Side-chain edits in a minibinder against an RNA 2',3'-cyclic phosphodiesterase

The target is an RNA 2',3'-cyclic phosphodiesterase from Gammaproteobacteria.

Target sequence: MPSSPGTERLFLALWPDGAVREAVRRAAAEAVRAARGRPVPPDNLHLTLLFLGAVPPAVREALAARLAAVRCAPFELVLDRIGGFPRSRVAWIAPSRPPAALHRLVGQLRAAAEEAGLAPERRPFSPHLTLVRKARPVPAQVLARPVRWGVRRFWLVRSQTLPDGARYTPLRAWPLAAEAGAAPDPTPV

Starting binder, 85 residues: SEAAELFVLAMDPDLSFSQKQPLMEDGLADFLRDNPNRRRAYREVRRAARAALRRQARRMSPAERRALERQVDDHLRQLRRLANA

Folding the sequences together gives this model.
């Protein structure tokens, strides 16, 4: 399959702000040290929602038009579990109980990608934020002080493989917005 | 070899993309960066990628196959540039 000029490797993600990044750093410091390996640079921390692969410009425009129709109330994501994927040698932080809204968001993103002509992965979504690559196995644990992340938007992100490492560039964001009349999720305590 | 193991894992249908992304974006690139003969290392990755692609493609719809082929081609182009840097 020949690739067109201007294709980009893209994915859709939740992208933490500085406050969330710092909260992750504090909450995960011991696990990151125990994992050894190569810590993910703070500017690269993210939670992937959907990998899109190599995307031609026309498909990117079609996708962007469809992403404008996504409806999902803002929600709180609680990152409270440390674990790893031993086969790929990563350590991560993740939600023990991801909100249903997160899964509904990913479902809408998958549908938008399919309608734009992409063939996104069909395997179940497993939300996590990678902390360390080339990690040693770390014990699974539930954190006493979880990271609370108010999610208000999702991002289209470009991925590049560069001589000094992966570079991720947030290209565009879409705000999360409920359907008319829907209650916010989560409910304030 | 390490290259073949990394690519087999990157193409493993039992792993989700979330599990594969570090292998595809960093693991193979690091294999090339750390290898004293980058040109040979790139050829090993390319051979492994093509073999894995042939095996996987037989079990896919035409649309899924085209998407995978584009992804593999893009990744190999980026690795080739890194090998030549």
């Amino acid at each position: 399959m020949p690739s067109s000029p201007g294709t980009e490797r893209l994915f859709l993600a939740l992208w933490p702000d500085g406050a969330v990044r710092e909260a992750v750093r504090r909450a995960a410091a011991e696990a990151v040290r125990a994992a050894r390996g190569r810590p993910v640079p703070p500017d690269n921390l993210h939670l992937t929602l959907l990998f899109l692969g190599a995307v031609p410009p026309a498909v990117r425009e079609a996708l962007a038009a469809r992403l404008a129709a996504v409806r999902c109330a803002p929600f709180e994501l609680v990152l409270d579990r440390i674990g790893g994927f031993p086969r790929s040698r990563v350590a991560w932080i993740a939600p023990s109980r991801p909100p249903a809204a997160l899964h509904r968001l990913v479902g809408q993103l998958r549908a938008a990608a399919e309608e734009a002509g992409l063939a996104p992965e069909r395997r179940p979504f497993s939300p996590h934020l990678t902390l360390v690559r080339k990690a040693r196995p770390v014990p699974a644990q539930v954190l006493a002080r979880p990271v609370r992340w108010g999610v208000r938007r999702f991002w289209l992100v470009r991925s590049q493989t560069l001589p000094d490492g992966a570079r991720y560039t947030p290209l565009r964001a879409w705000p999360l917005a409920a359907e008319a009349g829907a209650a916010p999720d989560p409910t304030p305590v | 070899s390490e290259a073949a193991e990394l690519f087999v894992l990157a193409m493993d249908p039992d792993l989700s993309f979330s599990q594969k992304q570090p292998l595809m974006e960093d693991g193979l690139a690091d294999f090339l960066r750390d290898n004293p003969n980058r040109r040979r290392a790139y050829r090993e990755v390319r051979r492994a990628a093509r073999a894995a692609l042939r095996r996987q493609a037989r079990r896919m719809s035409p649309a899924e196959r085209r998407a995978l082929e584009r992804q593999v081609d893009d990744h190999l182009r980026q690795l080739r540039r890194l090998a030549n840097a």

Every structure and outcome described here is computed, and none has been measured in a laboratory.

The first step, R70G, is predicted to be inconsequential for binding. In the binder's fifth helix, arginine and glycine alike only graze the target's A54, so there is apparently little contact to lose. The starting design remains the incumbent, the best design so far.

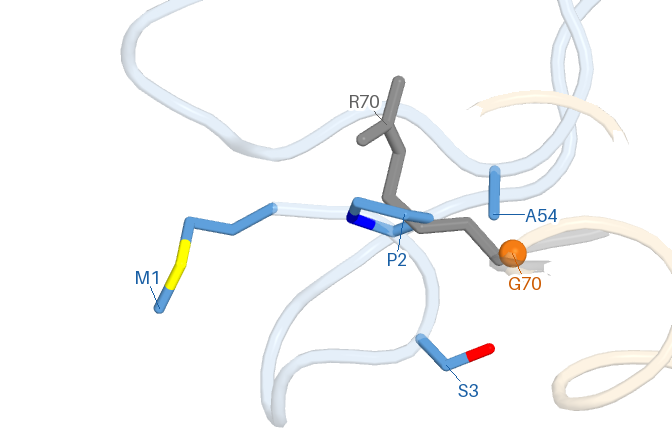
R70G near the target's M1, P2, S3 and A54, with the old side chain gray, the new one orange and target residues blue. Here and below, any dashes link polar atoms that lie close in one sampled model; the text follows the consensus of the predictions, so the two can differ.

Introducing L23T in the second helix is expected to leave binding intact. Leucine rests against the target's S88, which the shorter threonine hardly reaches. The binder's L9 gains contact with that serine and may compensate. The edit is not kept.

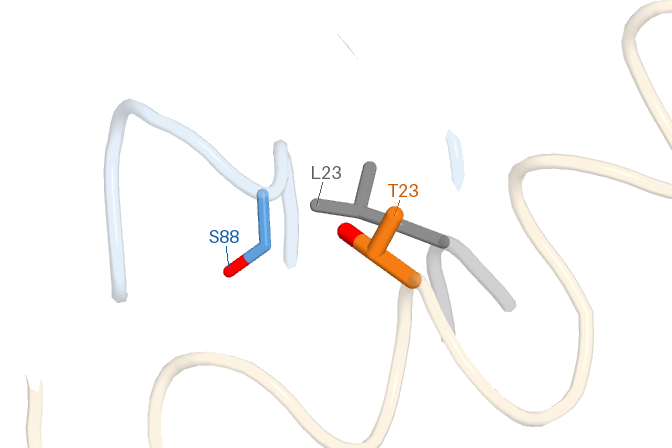
L23T beside the target's S88.

Relative to the incumbent, D30P gives a poorer predicted binder and is discarded. In the third helix, D30 forms salt bridges with the target's R38 and K134. Proline removes the charge and tends to disrupt helices, and either could matter, but the variant cannot be placed reliably enough to read its contacts.

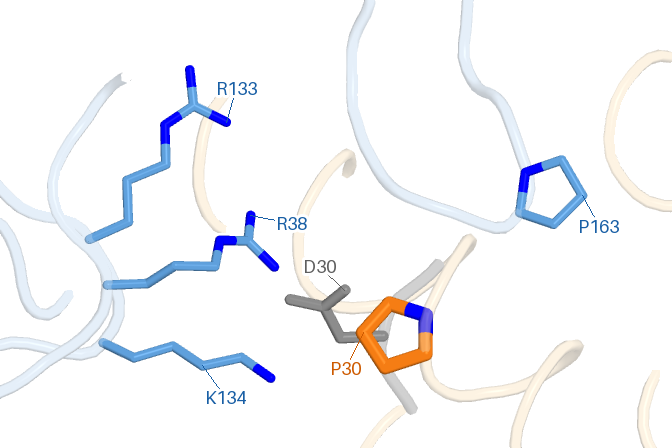
D30P with the target's R38, R133, K134 and P163.

Q19E is predicted to benefit binding and is carried forward. Both residues at this second-helix position lie against the target's F85 and hydrogen-bond to S88 through their backbone, so the direct contacts do not explain the gain. An acid may suit the arginine-rich surroundings. The binder's neighboring S18 also gains contact with the target's F85 and S126, although binder residues F17 and E25 lose hydrogen bonds.

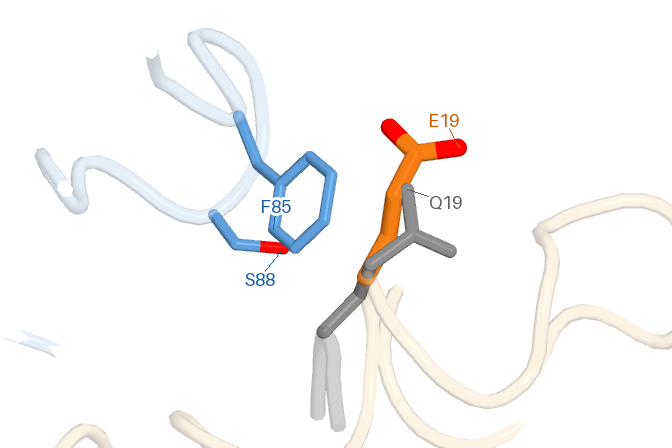
Q19E with the target's F85 and S88.

Introducing A29L is expected to lower binding sharply, and the incumbent stands. Alanine in the third helix only brushes the target's T161, whereas leucine meets G165. The whole binder shifts, and its S18 loses the newly gained contacts with the target's F85 and S126. There is probably too little room beside this target loop for a bulky residue.

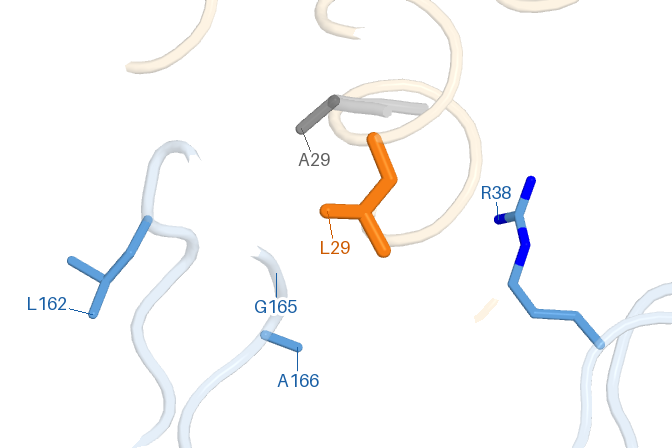
A29L with the target's R38, L162, G165 and A166, the old binder overlaid on the new pose.

R33M yields a better predicted binder, which becomes the incumbent. This third-helix arginine hydrogen-bonds to the target's backbone at L162, P163 and G165, but sits near the like charge of R38. Methionine trades those bonds for nonpolar contact with P163, and relief of the repulsion plausibly outweighs their loss. The binder's E25 meanwhile settles against the target's F11, T48 and Y168.

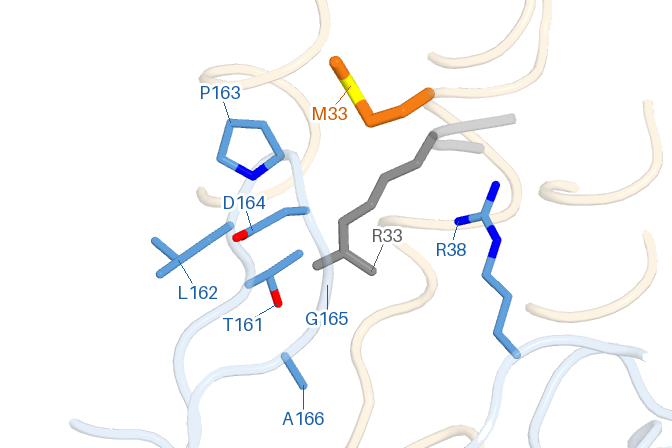
R33M with the target's R38 and the stretch from T161 to A166.

E25M is predicted to be very harmful to binding and is dropped. From the second helix, glutamate lies against the target's F11, T48, F51 and Y168, and hydrogen-bonds to H46 and T48 and, through its own backbone, to S159. Methionine retains only the F51 contact. Despite its aromatic lining, the site seems to need a polar group that accepts hydrogen bonds.

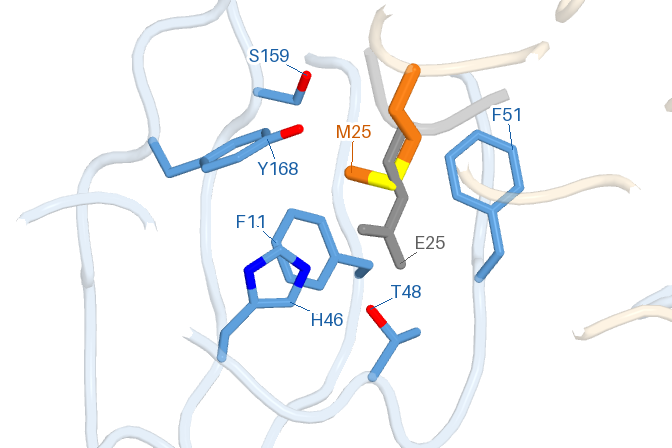
E25M among the target's F11, H46, T48, F51, S159 and Y168.

Introducing Q78L is expected to weaken binding greatly, so glutamine stays. In the fifth helix, its amide hydrogen-bonds to both the backbone and the side chain of the target's T161. Leucine cannot do so and lies against R9 instead. The binder's E25 also loses contact with the target's F11, S159 and Y168, suggesting that Q78 helps steady a wider part of the interface.

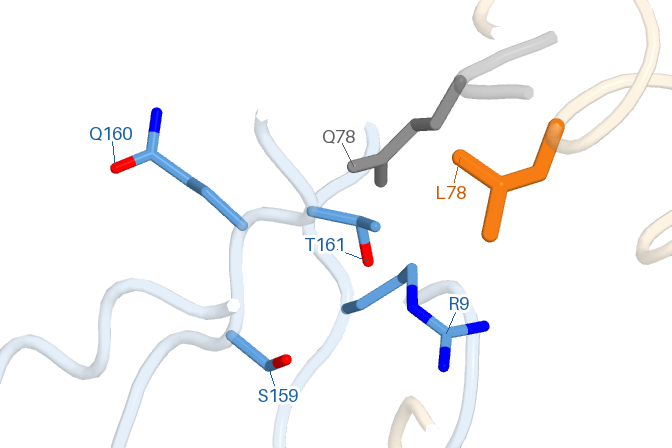
Q78L with the target's R9, S159, Q160 and T161.

Compared with the incumbent, F17Y makes an equivalent predicted binder and is not adopted. Phenylalanine in the second helix touches the target's F51 and E121. Tyrosine keeps E121, reaches F125 and exchanges packing against F51 for a hydrogen bond to its backbone. The position apparently accommodates either ring, with no net gain from the hydroxyl.

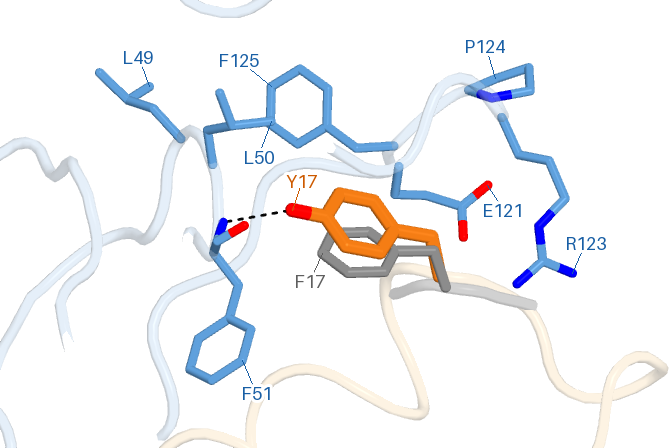
F17Y with the target's L49, L50, F51, E121, R123, P124 and F125.

E25A is predicted to do severe harm to binding and is also set aside. Alanine loses the glutamate's entire network around the target's H46, T48 and Y168, barely reaching T161, and the binder shifts position. With both a long and a short nonpolar replacement faring badly, the carboxylate is the likely anchor.

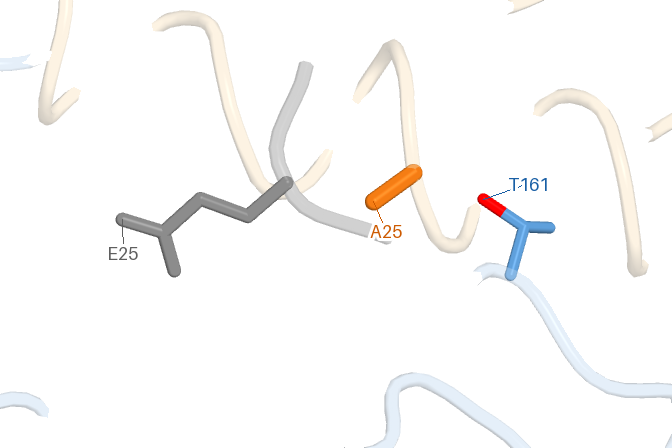
E25A near the target's T161, with the old binder overlaid on the new pose.

Introducing F31E is expected to raise binding, and the edit joins the incumbent. Phenylalanine in the third helix leans on the target's R89 and K134 without offsetting their charge. Glutamate forms a salt bridge with R133, and further bridges appear from the binder's D30 to the target's R133 and from the binder's E2 to the target's K134. Charge pairing seems to serve this basic patch better than aromatic packing.

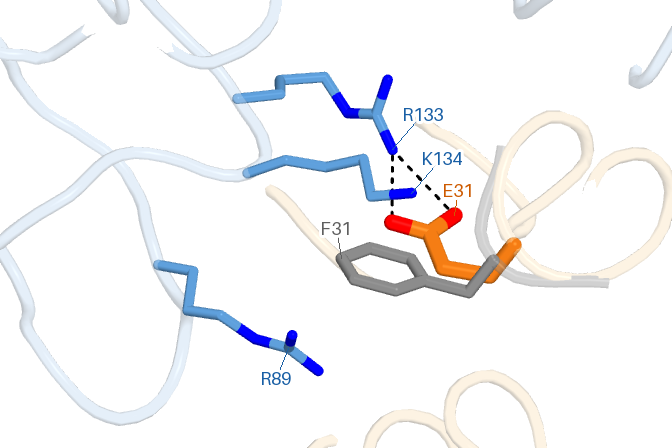
F31E with the target's R89, R133 and K134.

Q21L makes a far poorer predicted binder than the incumbent and is not retained. This second-helix glutamine hydrogen-bonds to the target's T48 and H128. Leucine touches T48 and F51 but satisfies neither polar partner, and the added nonpolar contact appears to be inadequate compensation.

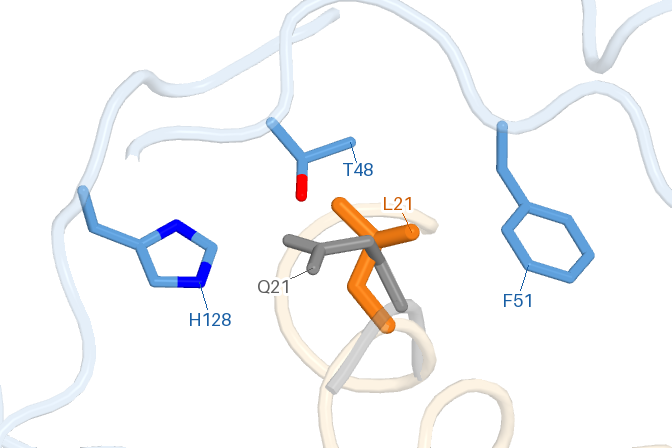
Q21L with the target's T48, F51 and H128.

For predicted binding, L15F is strongly detrimental, and leucine is kept. In the loop before the second helix, both residues contact the target's R87 and make a backbone hydrogen bond to R123, so their own contacts offer no explanation. The larger ring may disturb its surroundings, since the binder's D12 loses its salt bridge with the target's R87 and the binder's E25 loses packing against the target's T48.

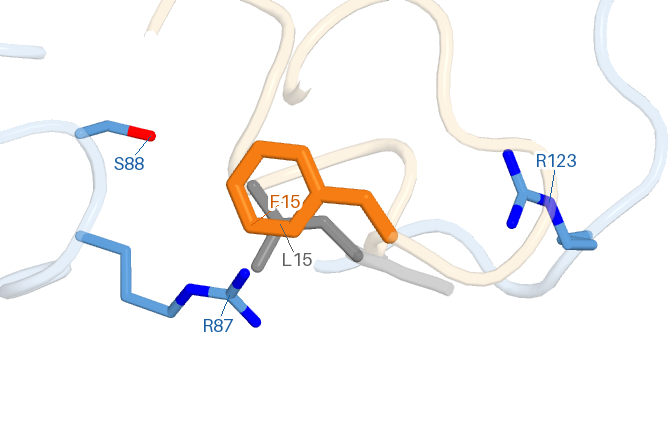
L15F with the target's R87, S88 and R123.

Introducing S18A is expected to reduce binding substantially, leaving the incumbent in place. Serine in the second helix touches the target's F85 and S126 and hydrogen-bonds to the S126 backbone, while alanine keeps only F85. The binder's Q21 also loses its bonds to the target's T48 and H128, so the small hydroxyl may help position this whole turn of helix.

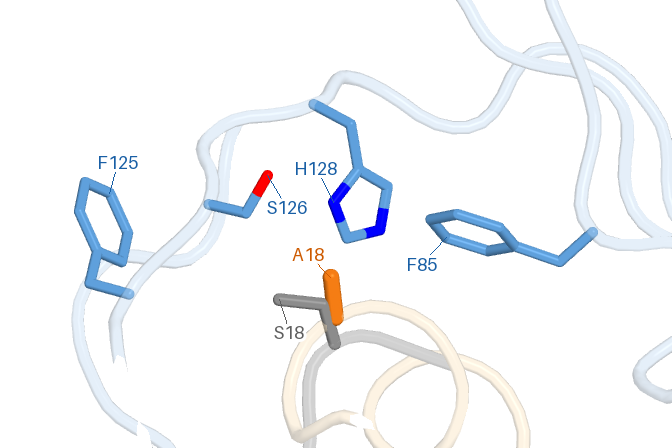
S18A with the target's F85, F125, S126 and H128.

Against the incumbent, E31K produces a much poorer predicted binder and is rejected. The salt bridge to the target's R133 disappears, and lysine sits close to the like charges of R89 and K134. The predicted order at this position, glutamate above phenylalanine and lysine well below glutamate, fits a preference for negative charge.

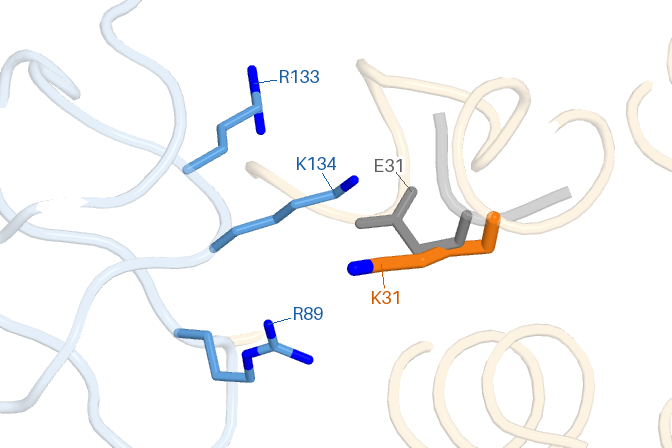
E31K with the target's R89, R133 and K134.

The best design overall carries Q19E, R33M and F31E. It is predicted to bind far better than the starting design, and its interface is modelled with confidence.

Final binder: SEAAELFVLAMDPDLSFSEKQPLMEDGLADELMDNPNRRRAYREVRRAARAALRRQARRMSPAERRALERQVDDHLRQLRRLANA

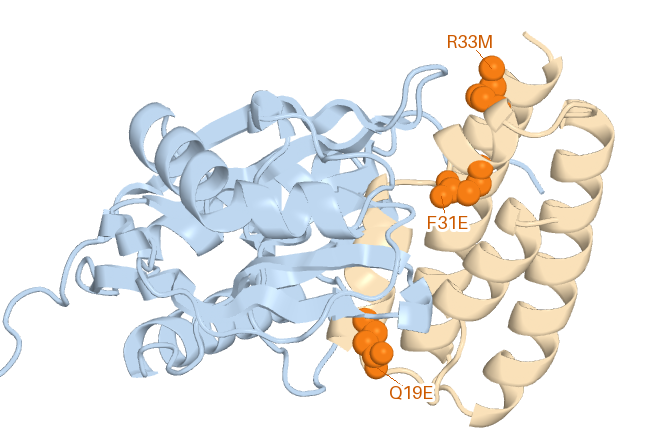
The final complex, with the target pale blue, the binder pale orange and the side chains that differ from the start shown as orange spheres.

The predictions favor a binder anchored by precisely placed polar side chains. In the second helix these are serine at 18 for the target's S126 backbone, glutamine at 21 for T48 and H128, and glutamate at 25 for H46 and T48. Glutamine at 78 adds a hold on the target's T161. Every nonpolar replacement tried at these positions carries a large predicted cost.

Facing the target's R38, R133 and K134, the predictions favor acids at binder positions 30 and 31 and a neutral methionine at 33. Glutamate is also preferred to glutamine at 19, for less certain reasons. They disfavor positive charge at 31 and 33, proline at 30, and added bulk at 15 and 29. Binder positions 17, 23 and 70 appear more forgiving, at least of the edits tried.